Mutating an antibody against a DUF4168 domain protein

The target was a DUF4168 domain-containing protein from Ignavibacteriota, possibly just one domain of it. Its sequence: MKIRTVAMLLSISMFAAAFTVTGYGSSADDAMAVMKEYVETLESIKTVDDANAMKGKLQELGKKLSEMNGTEAEAQKLAEDPEFSELTQKMMNEVGRLMKDSEIGPIVTEAMQSISN

The site joined a greasy stretch near the N-terminus to a helical surface rich in glutamate and glutamine. The binder was an antibody Fv, which started as: VH: QVQLPESGPRLVKPSETLSLTCSVSGEPIGEHLGFWTWIRQHPGKGLEWIGNIFFNGFRNYSPSLKTRLTISIDTSKNQFYLRLNSATAADTAVYYCAREALDETEDGRFFTKIDVWGQGTTVTVSS VL: DIVMTQSPLSLPVTPGEPASISCRSSQSVLSRNGKNFLDWYLQKPGQSPQLLIYLGSNRASGVPDRFSGSGSGTYFTLKISRVEAEDVGVYYCMQLFFFPRTFGQGTKVEIK

Predicted starting complex, target first:
Amino acid sequence: MKIRTVAMLLSISMFAAAFTVTGYGSSADDAMAVMKEYVETLESIKTVDDANAMKGKLQELGKKLSEMNGTEAEAQKLAEDPEFSELTQKMMNEVGRLMKDSEIGPIVTEAMQSISN
Amino acid sequence: QVQLPESGPRLVKPSETLSLTCSVSGEPIGEHLGFWTWIRQHPGKGLEWIGNIFFNGFRNYSPSLKTRLTISIDTSKNQFYLRLNSATAADTAVYYCAREALDETEDGRFFTKIDVWGQGTTVTVSS
Amino acid sequence: DIVMTQSPLSLPVTPGEPASISCRSSQSVLSRNGKNFLDWYLQKPGQSPQLLIYLGSNRASGVPDRFSGSGSGTYFTLKISRVEAEDVGVYYCMQLFFFPRTFGQGTKVEIK
């Protein structure tokens, strides 16, 4: 497994904490729900077949996360929510688990690229 | 032994852009599992985390600075950069670059720690 | 942002005596997996900060065993069992559970 692949996914796990501020947009609750579904999808991947089946869902959710924005108040609410911190840590751990597998890691890496700019 | 010297203009006029370079030696920044980080220390005050960047270009910015802040990386030069637009006197500080390394606990949990700091460079924003 | 509050802010010490610094976070930094996302740094006079303790209680490489970290959740303590002259400087706690990472205001340790 390439160092770039593991390191890219860890950067993505911190990206969700930097919720874009635009004055209008999604609530903190909406961002939390999308993040929960993303992490749950990663958790569901145990085999190469799971990774292939979930690739499209991860790409869709990642694009949704990358496009989410909100007010400064909503961003602060999200950043201070301990549940969001737990999800971020869980995402880091699930990505670490998946990247250790030489067959699953590349598939998940490709799927997660949609979350990045 | 990794070293992180900071460089750039030490005096910046108000409204201009504060620009700094961190030159990493001792390891390729494209091969490190972790984040390349900027932290500043205001006169007579404590430390403030500014933001970080991963070698693939992914970045995280402090919300208080996000609208003025750009962090970028050039793996071919083994450097990463800080740009802070529309500088004010409040941006006067010692600026540190740092390595935020990824590590794993004995029970398999990932975490980061800031294990290497540059020497720091003082930037003054004044007329 | 999560507020980290250190006490005392100034700590005059006599060499050979113990010292203790506290750090309180405005929210718990203990994860469900039992990890405390709380680090300690020392900035000696004229130097950059250096890592002393990570994840609440783990000493960084090269840090003498007279330094120890303890606590959990919202309250943490850094102890120096016998202060040496080289231990003077400003000590900072930092949380990294919440975004953004935030530091305490610092505790200046100096010889009486």

Binder residues carry H: or L: for the heavy or light chain, each numbered sequentially, and target residues have no prefix. All the structures and binding changes here were computed, not measured.

Round one changed H:Glu104 to Thr and L:Phe98 to Trp. The predicted hold on the target was far looser. The glutamate had formed a salt bridge with Lys100, and the phenylalanine had rested against Glu80 and Pro82. The variant could not be placed reliably, so the lost charge and the larger ring both remained suspects.

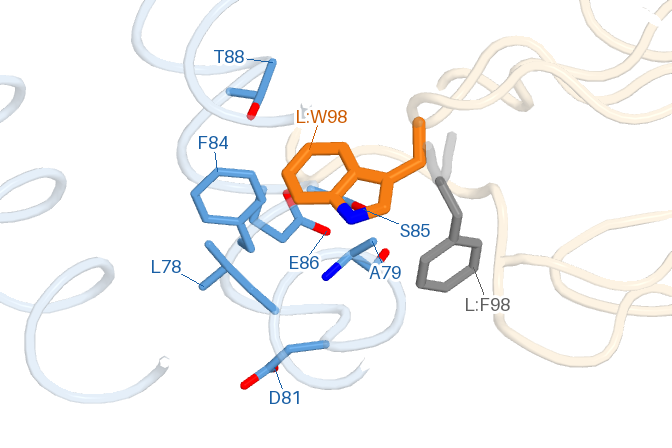
L:Phe98 to Trp, overlaid on the earlier pose near Ala79, Asp81 and Ser85, with the old side chain gray, the new one orange and target residues blue. Throughout, dashed lines are the polar contacts of just the one model drawn; the text counts only contacts that most of the models share.

In round two, H:Phe54 to Gly with L:Phe97 to Trp improved predicted binding. The tryptophan kept the backbone hydrogen bond to Ser85 and the contacts with Ser85 and Glu86, while its broader ring also reached Gln89. The glycine gave up Ala7, Met8 and Ser11. The antibody shifted, and the backbone of H:Phe110 found a hydrogen bond to Gln89. Removing one ring may have allowed that resettling, though neither mutation was tested alone. Both went into the working design.

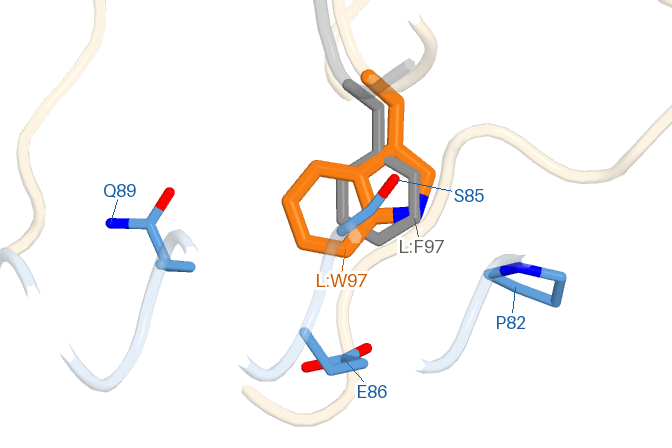
L:Phe97 to Trp beside Pro82, Ser85, Glu86 and Gln89.

With H:Gly54 to Leu and H:Phe110 to Gly in round three, the modelled bond with the target was much weaker than in the working design. The leucine found no lasting partner. Position 110 kept its backbone bond to Gln89 but lost the ring that had covered Met1, Met92 and Gly96. The pose moved and the Lys100 salt bridge broke, which suggests the ring had helped anchor its loop.

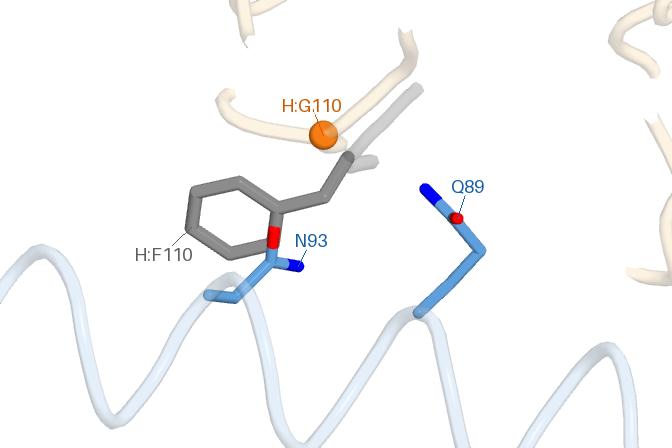
H:Phe110 to Gly near Gln89 and Asn93, with the old binder overlaid on the new pose.

For round four's H:Leu102 to Tyr, H:Phe110 to Tyr and L:Phe37 to Gly, predicted binding strength shrank sharply. H:Leu102 had touched Leu9, H:Phe110 had covered Met92, and L:Phe37 had grazed Gln89. Hydroxyl groups may sit poorly against such greasy partners, but no dependable structure emerged to show it.

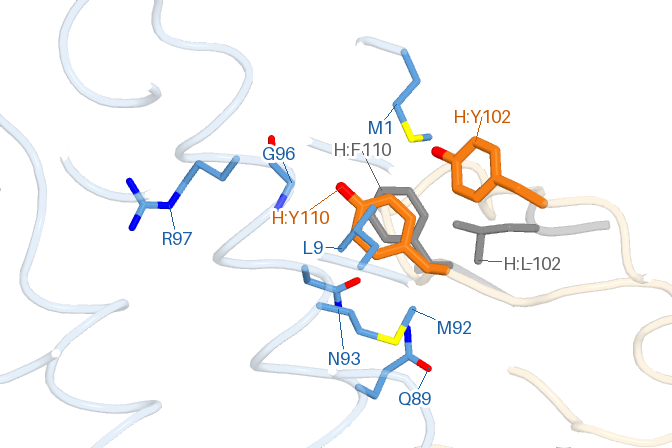
H:Phe110 to Tyr and H:Leu102 to Tyr, overlaid on the earlier pose near Leu9, Met92 and Gly96.

Round five changed H:Gly108 to Pro and L:Phe99 to Trp. The expected grip was far looser. The glycine had only brushed Asn93, while the phenylalanine had lain against Ala17 and Ala79. Proline could have distorted the heavy-chain loop, or tryptophan crowded the alanines; the new arrangement was too uncertain to tell.

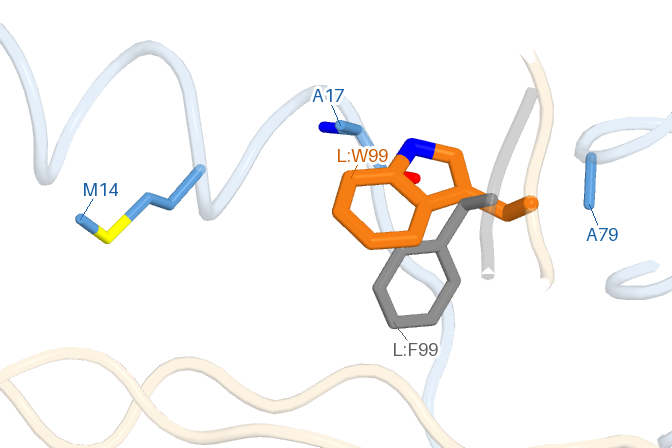
L:Phe99 to Trp near Met14, Ala17 and Ala79.

In round six, H:Asn60 to Met with L:Trp97 to Pro greatly weakened predicted binding. The asparagine had met Met14 and Ala17, and the tryptophan had spanned Ser85, Glu86 and Gln89. No trustworthy pose resulted. Proline lacks the broad ring and restricts the backbone, here one that had bonded to Ser85, so it is a plausible cause.

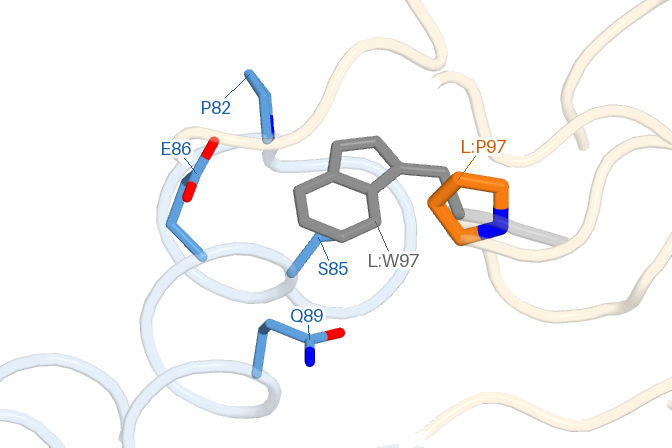
L:Trp97 to Pro, overlaid on the earlier pose beside Ser85, Glu86 and Gln89.

With H:Phe35 to Ala, H:Asn56 to Leu and H:Leu102 to Met in round seven, the computed bond was stronger than in the working design. The antibody shifted again. Position 56 left Ala7 for Met112 and Gln113, adding a backbone hydrogen bond to Ser116. Position 102 moved from Leu9 to Met92, the alanine gave up Leu10 and Ser13, and H:Phe58 picked up Met14. Greasy side chains meeting the target's methionines may explain the gain, but the credit belongs to the set. All three were carried forward.

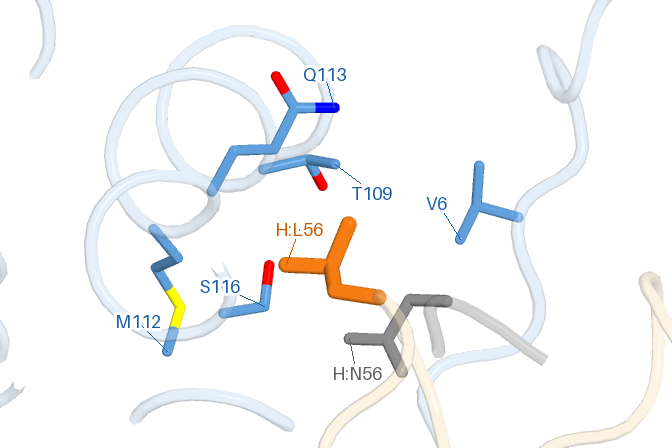
H:Asn56 to Leu near Met112, Gln113 and Ser116, with the old binder overlaid on the new pose.

For round eight's H:Arg59 to Thr and L:Arg32 to Ser, predicted binding strength held roughly steady. H:Arg59 had scarcely reached Ala17, and threonine made no stable contact. The serine lost the salt bridge to Glu83 but kept the backbone bond to Glu86 and added another hydrogen bond there, perhaps compensating. The working design stood.

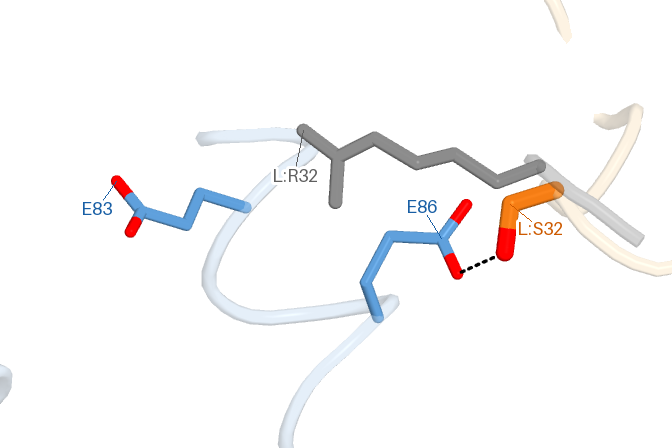
L:Arg32 to Ser beside Glu83 and Glu86.

Round nine changed H:Phe58 to Leu, L:Phe99 to Ile and L:Pro100 to Tyr. The modelled hold was neither clearly tighter nor looser. The leucine retained Ile115 and Ser116 but let go of Leu10 and Met14. The isoleucine kept Ala79 and traded Ala16 for Phe84, while the tyrosine newly reached Ala79. L:Gln27 lost its bond to Glu80. Gains and losses apparently balanced, and nothing was adopted.

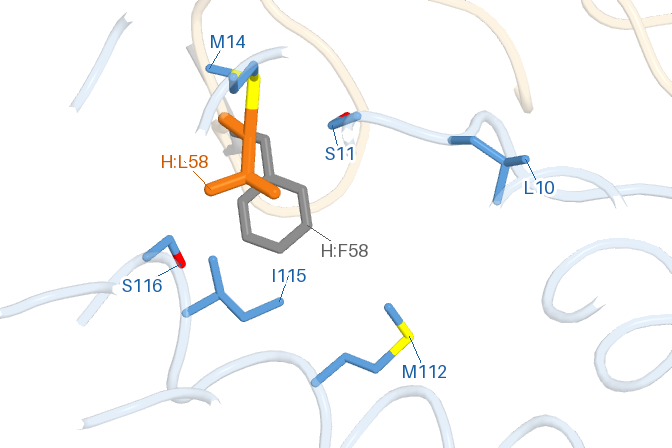
H:Phe58 to Leu among Leu10, Met14, Ile115 and Ser116.

In round ten, H:Leu33 to Gln with H:Phe55 to Asp had little effect on predicted binding. The leucine had touched Met8. The phenylalanine had lain along Val6 through Leu9 and against Thr109, with a backbone bond to Leu9. Both replacements merely skimmed the N-terminal stretch, and the contacts do not explain why that cost so little. Neither was kept.

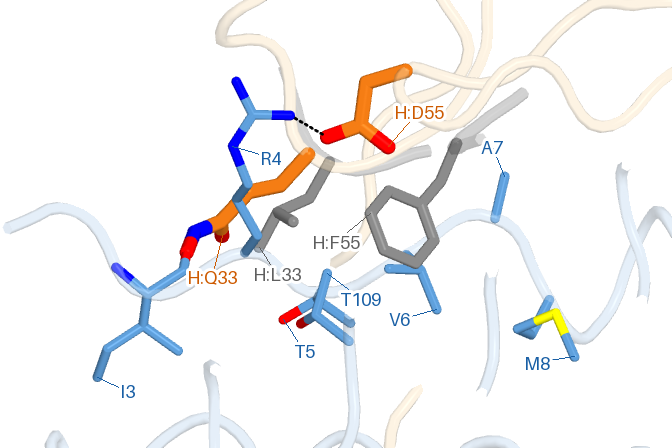
H:Phe55 to Asp and H:Leu33 to Gln near Arg4, Val6, Ala7 and Met8.

With L:Arg32 to Asn and L:Phe99 to Thr in round eleven, the expected bond was weaker than in the working design. The asparagine stayed on Glu86 but lost the Glu83 salt bridge. The threonine exchanged Ala16 and Ala79 for a hydrogen bond to Ser13. Since round eight had shed that salt bridge without evident cost, the lost nonpolar contact at L:99 seems the likelier reason.

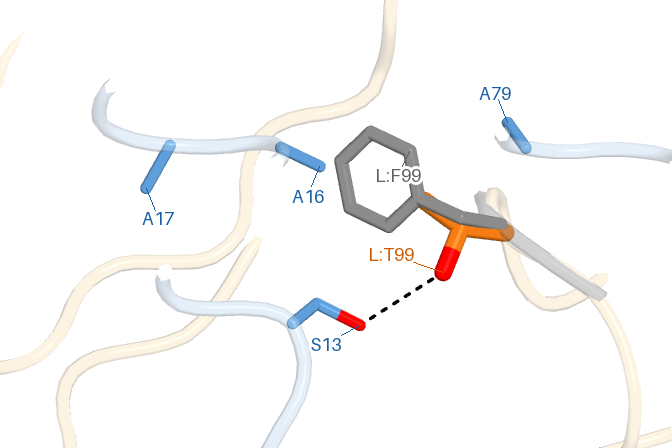
L:Phe99 to Thr near Ser13, Ala16 and Ala79.

For round twelve's H:Phe55 to Tyr and L:Gln27 to Arg, computed binding strength stayed about level. The tyrosine retained only Met8, again suggesting that the phenylalanine's broad contact was dispensable. The arginine bonded to the Glu80 backbone just as glutamine had, without forming a salt bridge. The working design was unchanged.

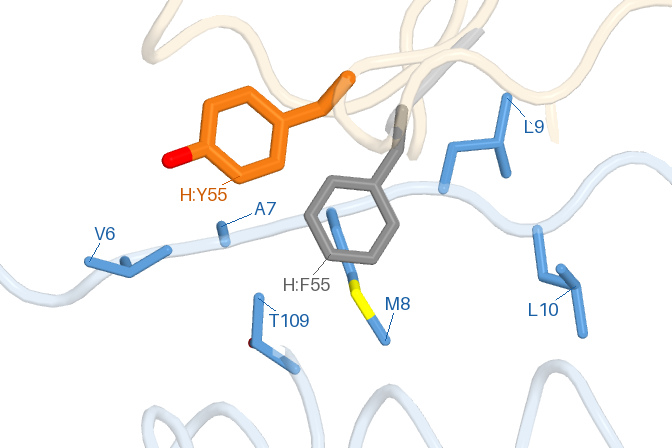
H:Phe55 to Tyr along Val6 through Leu10 and Thr109.

Round thirteen changed H:Gly30 to Ala and H:Glu31 to Ser. The predicted grip was much the same. The alanine lost glycine's backbone bond to Ala7, and the serine, like the glutamate, only brushed the N-terminal stretch. This edge seemed able to rearrange cheaply, and neither mutation went forward.

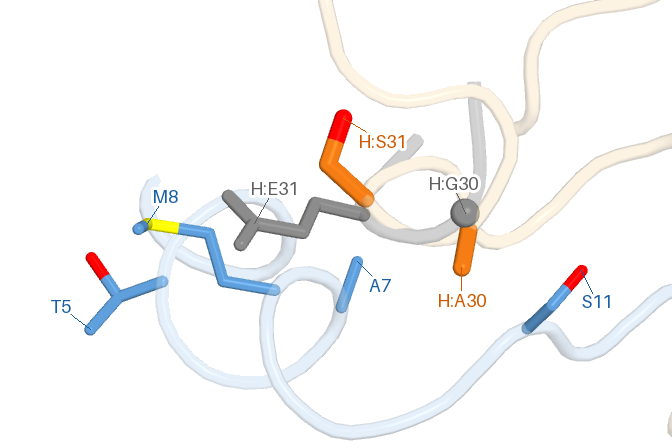
H:Glu31 to Ser and H:Gly30 to Ala near Thr5, Ala7 and Met8.

In round fourteen, H:Leu33 to Asp with H:Ala35 to Ile made no clear difference to modelled binding. The aspartate kept Met8 and added Arg4 and Thr5. The isoleucine reached Met8 and Ile12, where alanine had just grazed Leu9. But the pose slid, costing contacts with Ser116, Met14 and Ala16 elsewhere, which probably offset the gains. The pair was set aside.

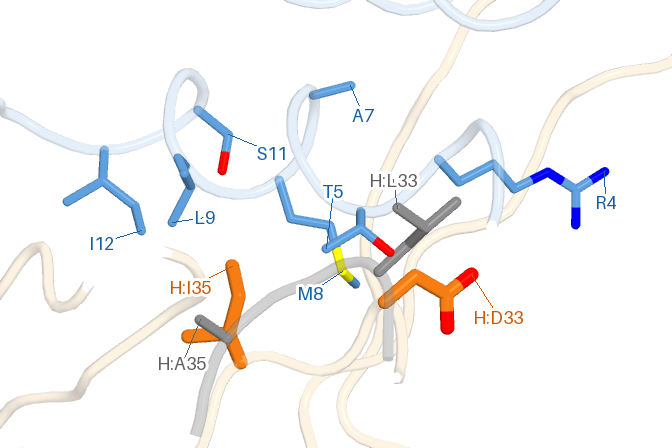
H:Leu33 to Asp and H:Ala35 to Ile near Arg4, Thr5, Met8 and Ile12.

With H:Gly54 to Arg, H:Phe58 to Gln and L:Ser31 to Lys in round fifteen, the predicted bond was far weaker than in the working design. H:Phe58 had bridged Leu10, Met14, Ile115 and Ser116, while the glycine lay close to Leu9 and the serine close to Glu86. No reliable complex was obtained. Charged and polar side chains plausibly suited that greasy patch badly, although the lysine could also have contributed.

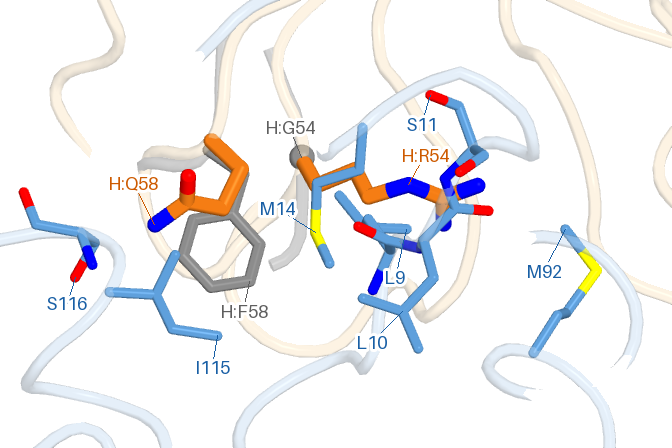
H:Phe58 to Gln and H:Gly54 to Arg, overlaid on the earlier pose near Leu9, Leu10, Met14 and Ile115.

For round sixteen's H:Gly34 to Pro, H:Ala35 to Val and L:Phe37 to Leu, expected binding strength fell steeply. The glycine had made backbone bonds with Met8 and Leu9, and the phenylalanine had leaned on Gln89. The new pose was unresolved. Position 35 had already accepted isoleucine, so suspicion falls more on the lost ring or on proline, which has no backbone hydrogen to donate.

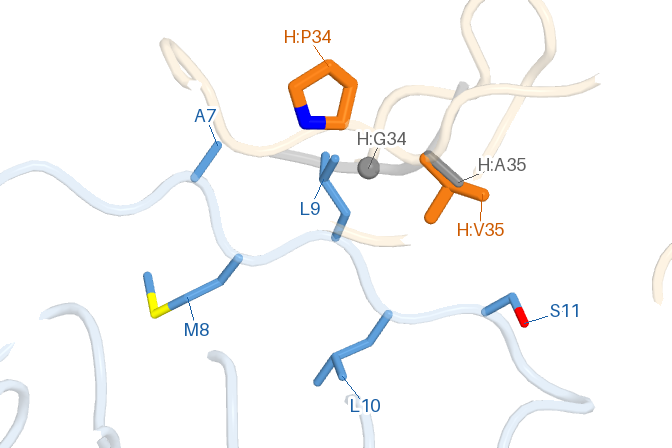
H:Gly34 to Pro and H:Ala35 to Val, overlaid on the earlier pose beside Met8 and Leu9.

Round seventeen changed H:Phe58 to Ser, L:Ser31 to Lys and L:Phe99 to Asn. The computed hold was far looser. Small polar groups replaced the rings that had covered Leu10, Met14 and Ile115, and Ala16 and Ala79, and no convincing pose was found. That fits a need for nonpolar contact, but the lysine also appeared in round fifteen and cannot be cleared.

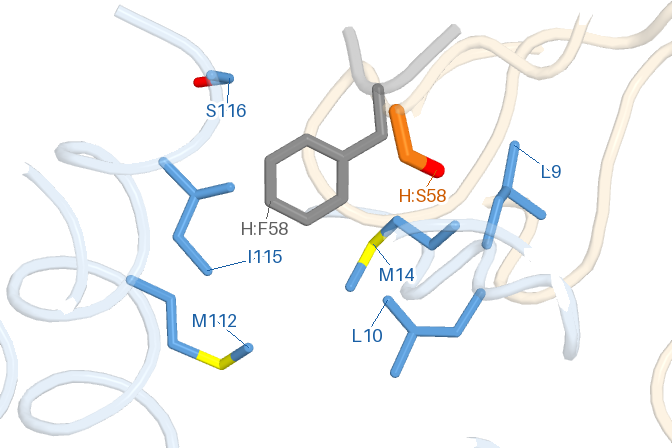
H:Phe58 to Ser, overlaid on the earlier pose near Leu10, Met14, Ile115 and Ser116.

The best design overall was the one from round seven: VH: QVQLPESGPRLVKPSETLSLTCSVSGEPIGEHLGAWTWIRQHPGKGLEWIGNIGFLGFRNYSPSLKTRLTISIDTSKNQFYLRLNSATAADTAVYYCAREAMDETEDGRFFTKIDVWGQGTTVTVSS VL: DIVMTQSPLSLPVTPGEPASISCRSSQSVLSRNGKNFLDWYLQKPGQSPQLLIYLGSNRASGVPDRFSGSGSGTYFTLKISRVEAEDVGVYYCMQLWFFPRTFGQGTKVEIK

It carried H:Phe35 to Ala, H:Phe54 to Gly, H:Asn56 to Leu, H:Leu102 to Met and L:Phe97 to Trp. It was predicted to bind far better than the start, with moderate confidence in its modelled interface.

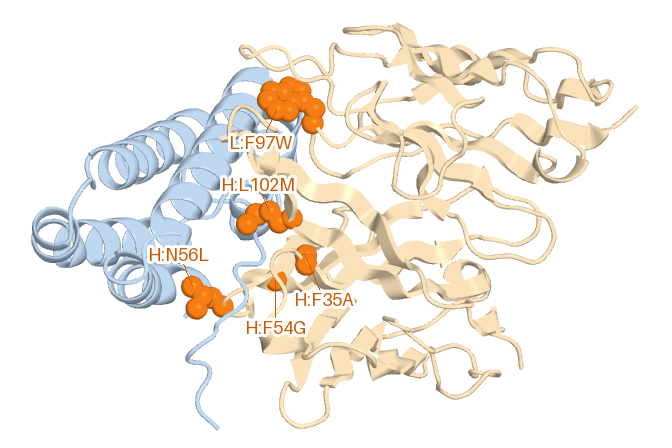
The final complex, with the target pale blue, the binder pale orange and side chains that differ from the start as orange spheres.

So what did this target want? Every mutation came in company, so these lessons are inferences. The predictions favored nonpolar side chains on its greasy patches: leucine at H:56 against Met112, phenylalanine or leucine at H:58 against Ile115, methionine at H:102 and phenylalanine at H:110 against Met92, and phenylalanine or isoleucine at L:99 against Ala79. Along the polar helical face, they favored tryptophan at L:97 and keeping L:Phe37, L:Phe98 and the salt bridge from H:Glu104 to Lys100. They also favored glycine at H:34 and H:54, while H:30, H:31, H:33 and H:55 were forgiving. The things to avoid, by these predictions, were bulk at H:54, polar side chains at H:58 and L:99, lysine at L:31, and proline at H:34, H:108 or L:97.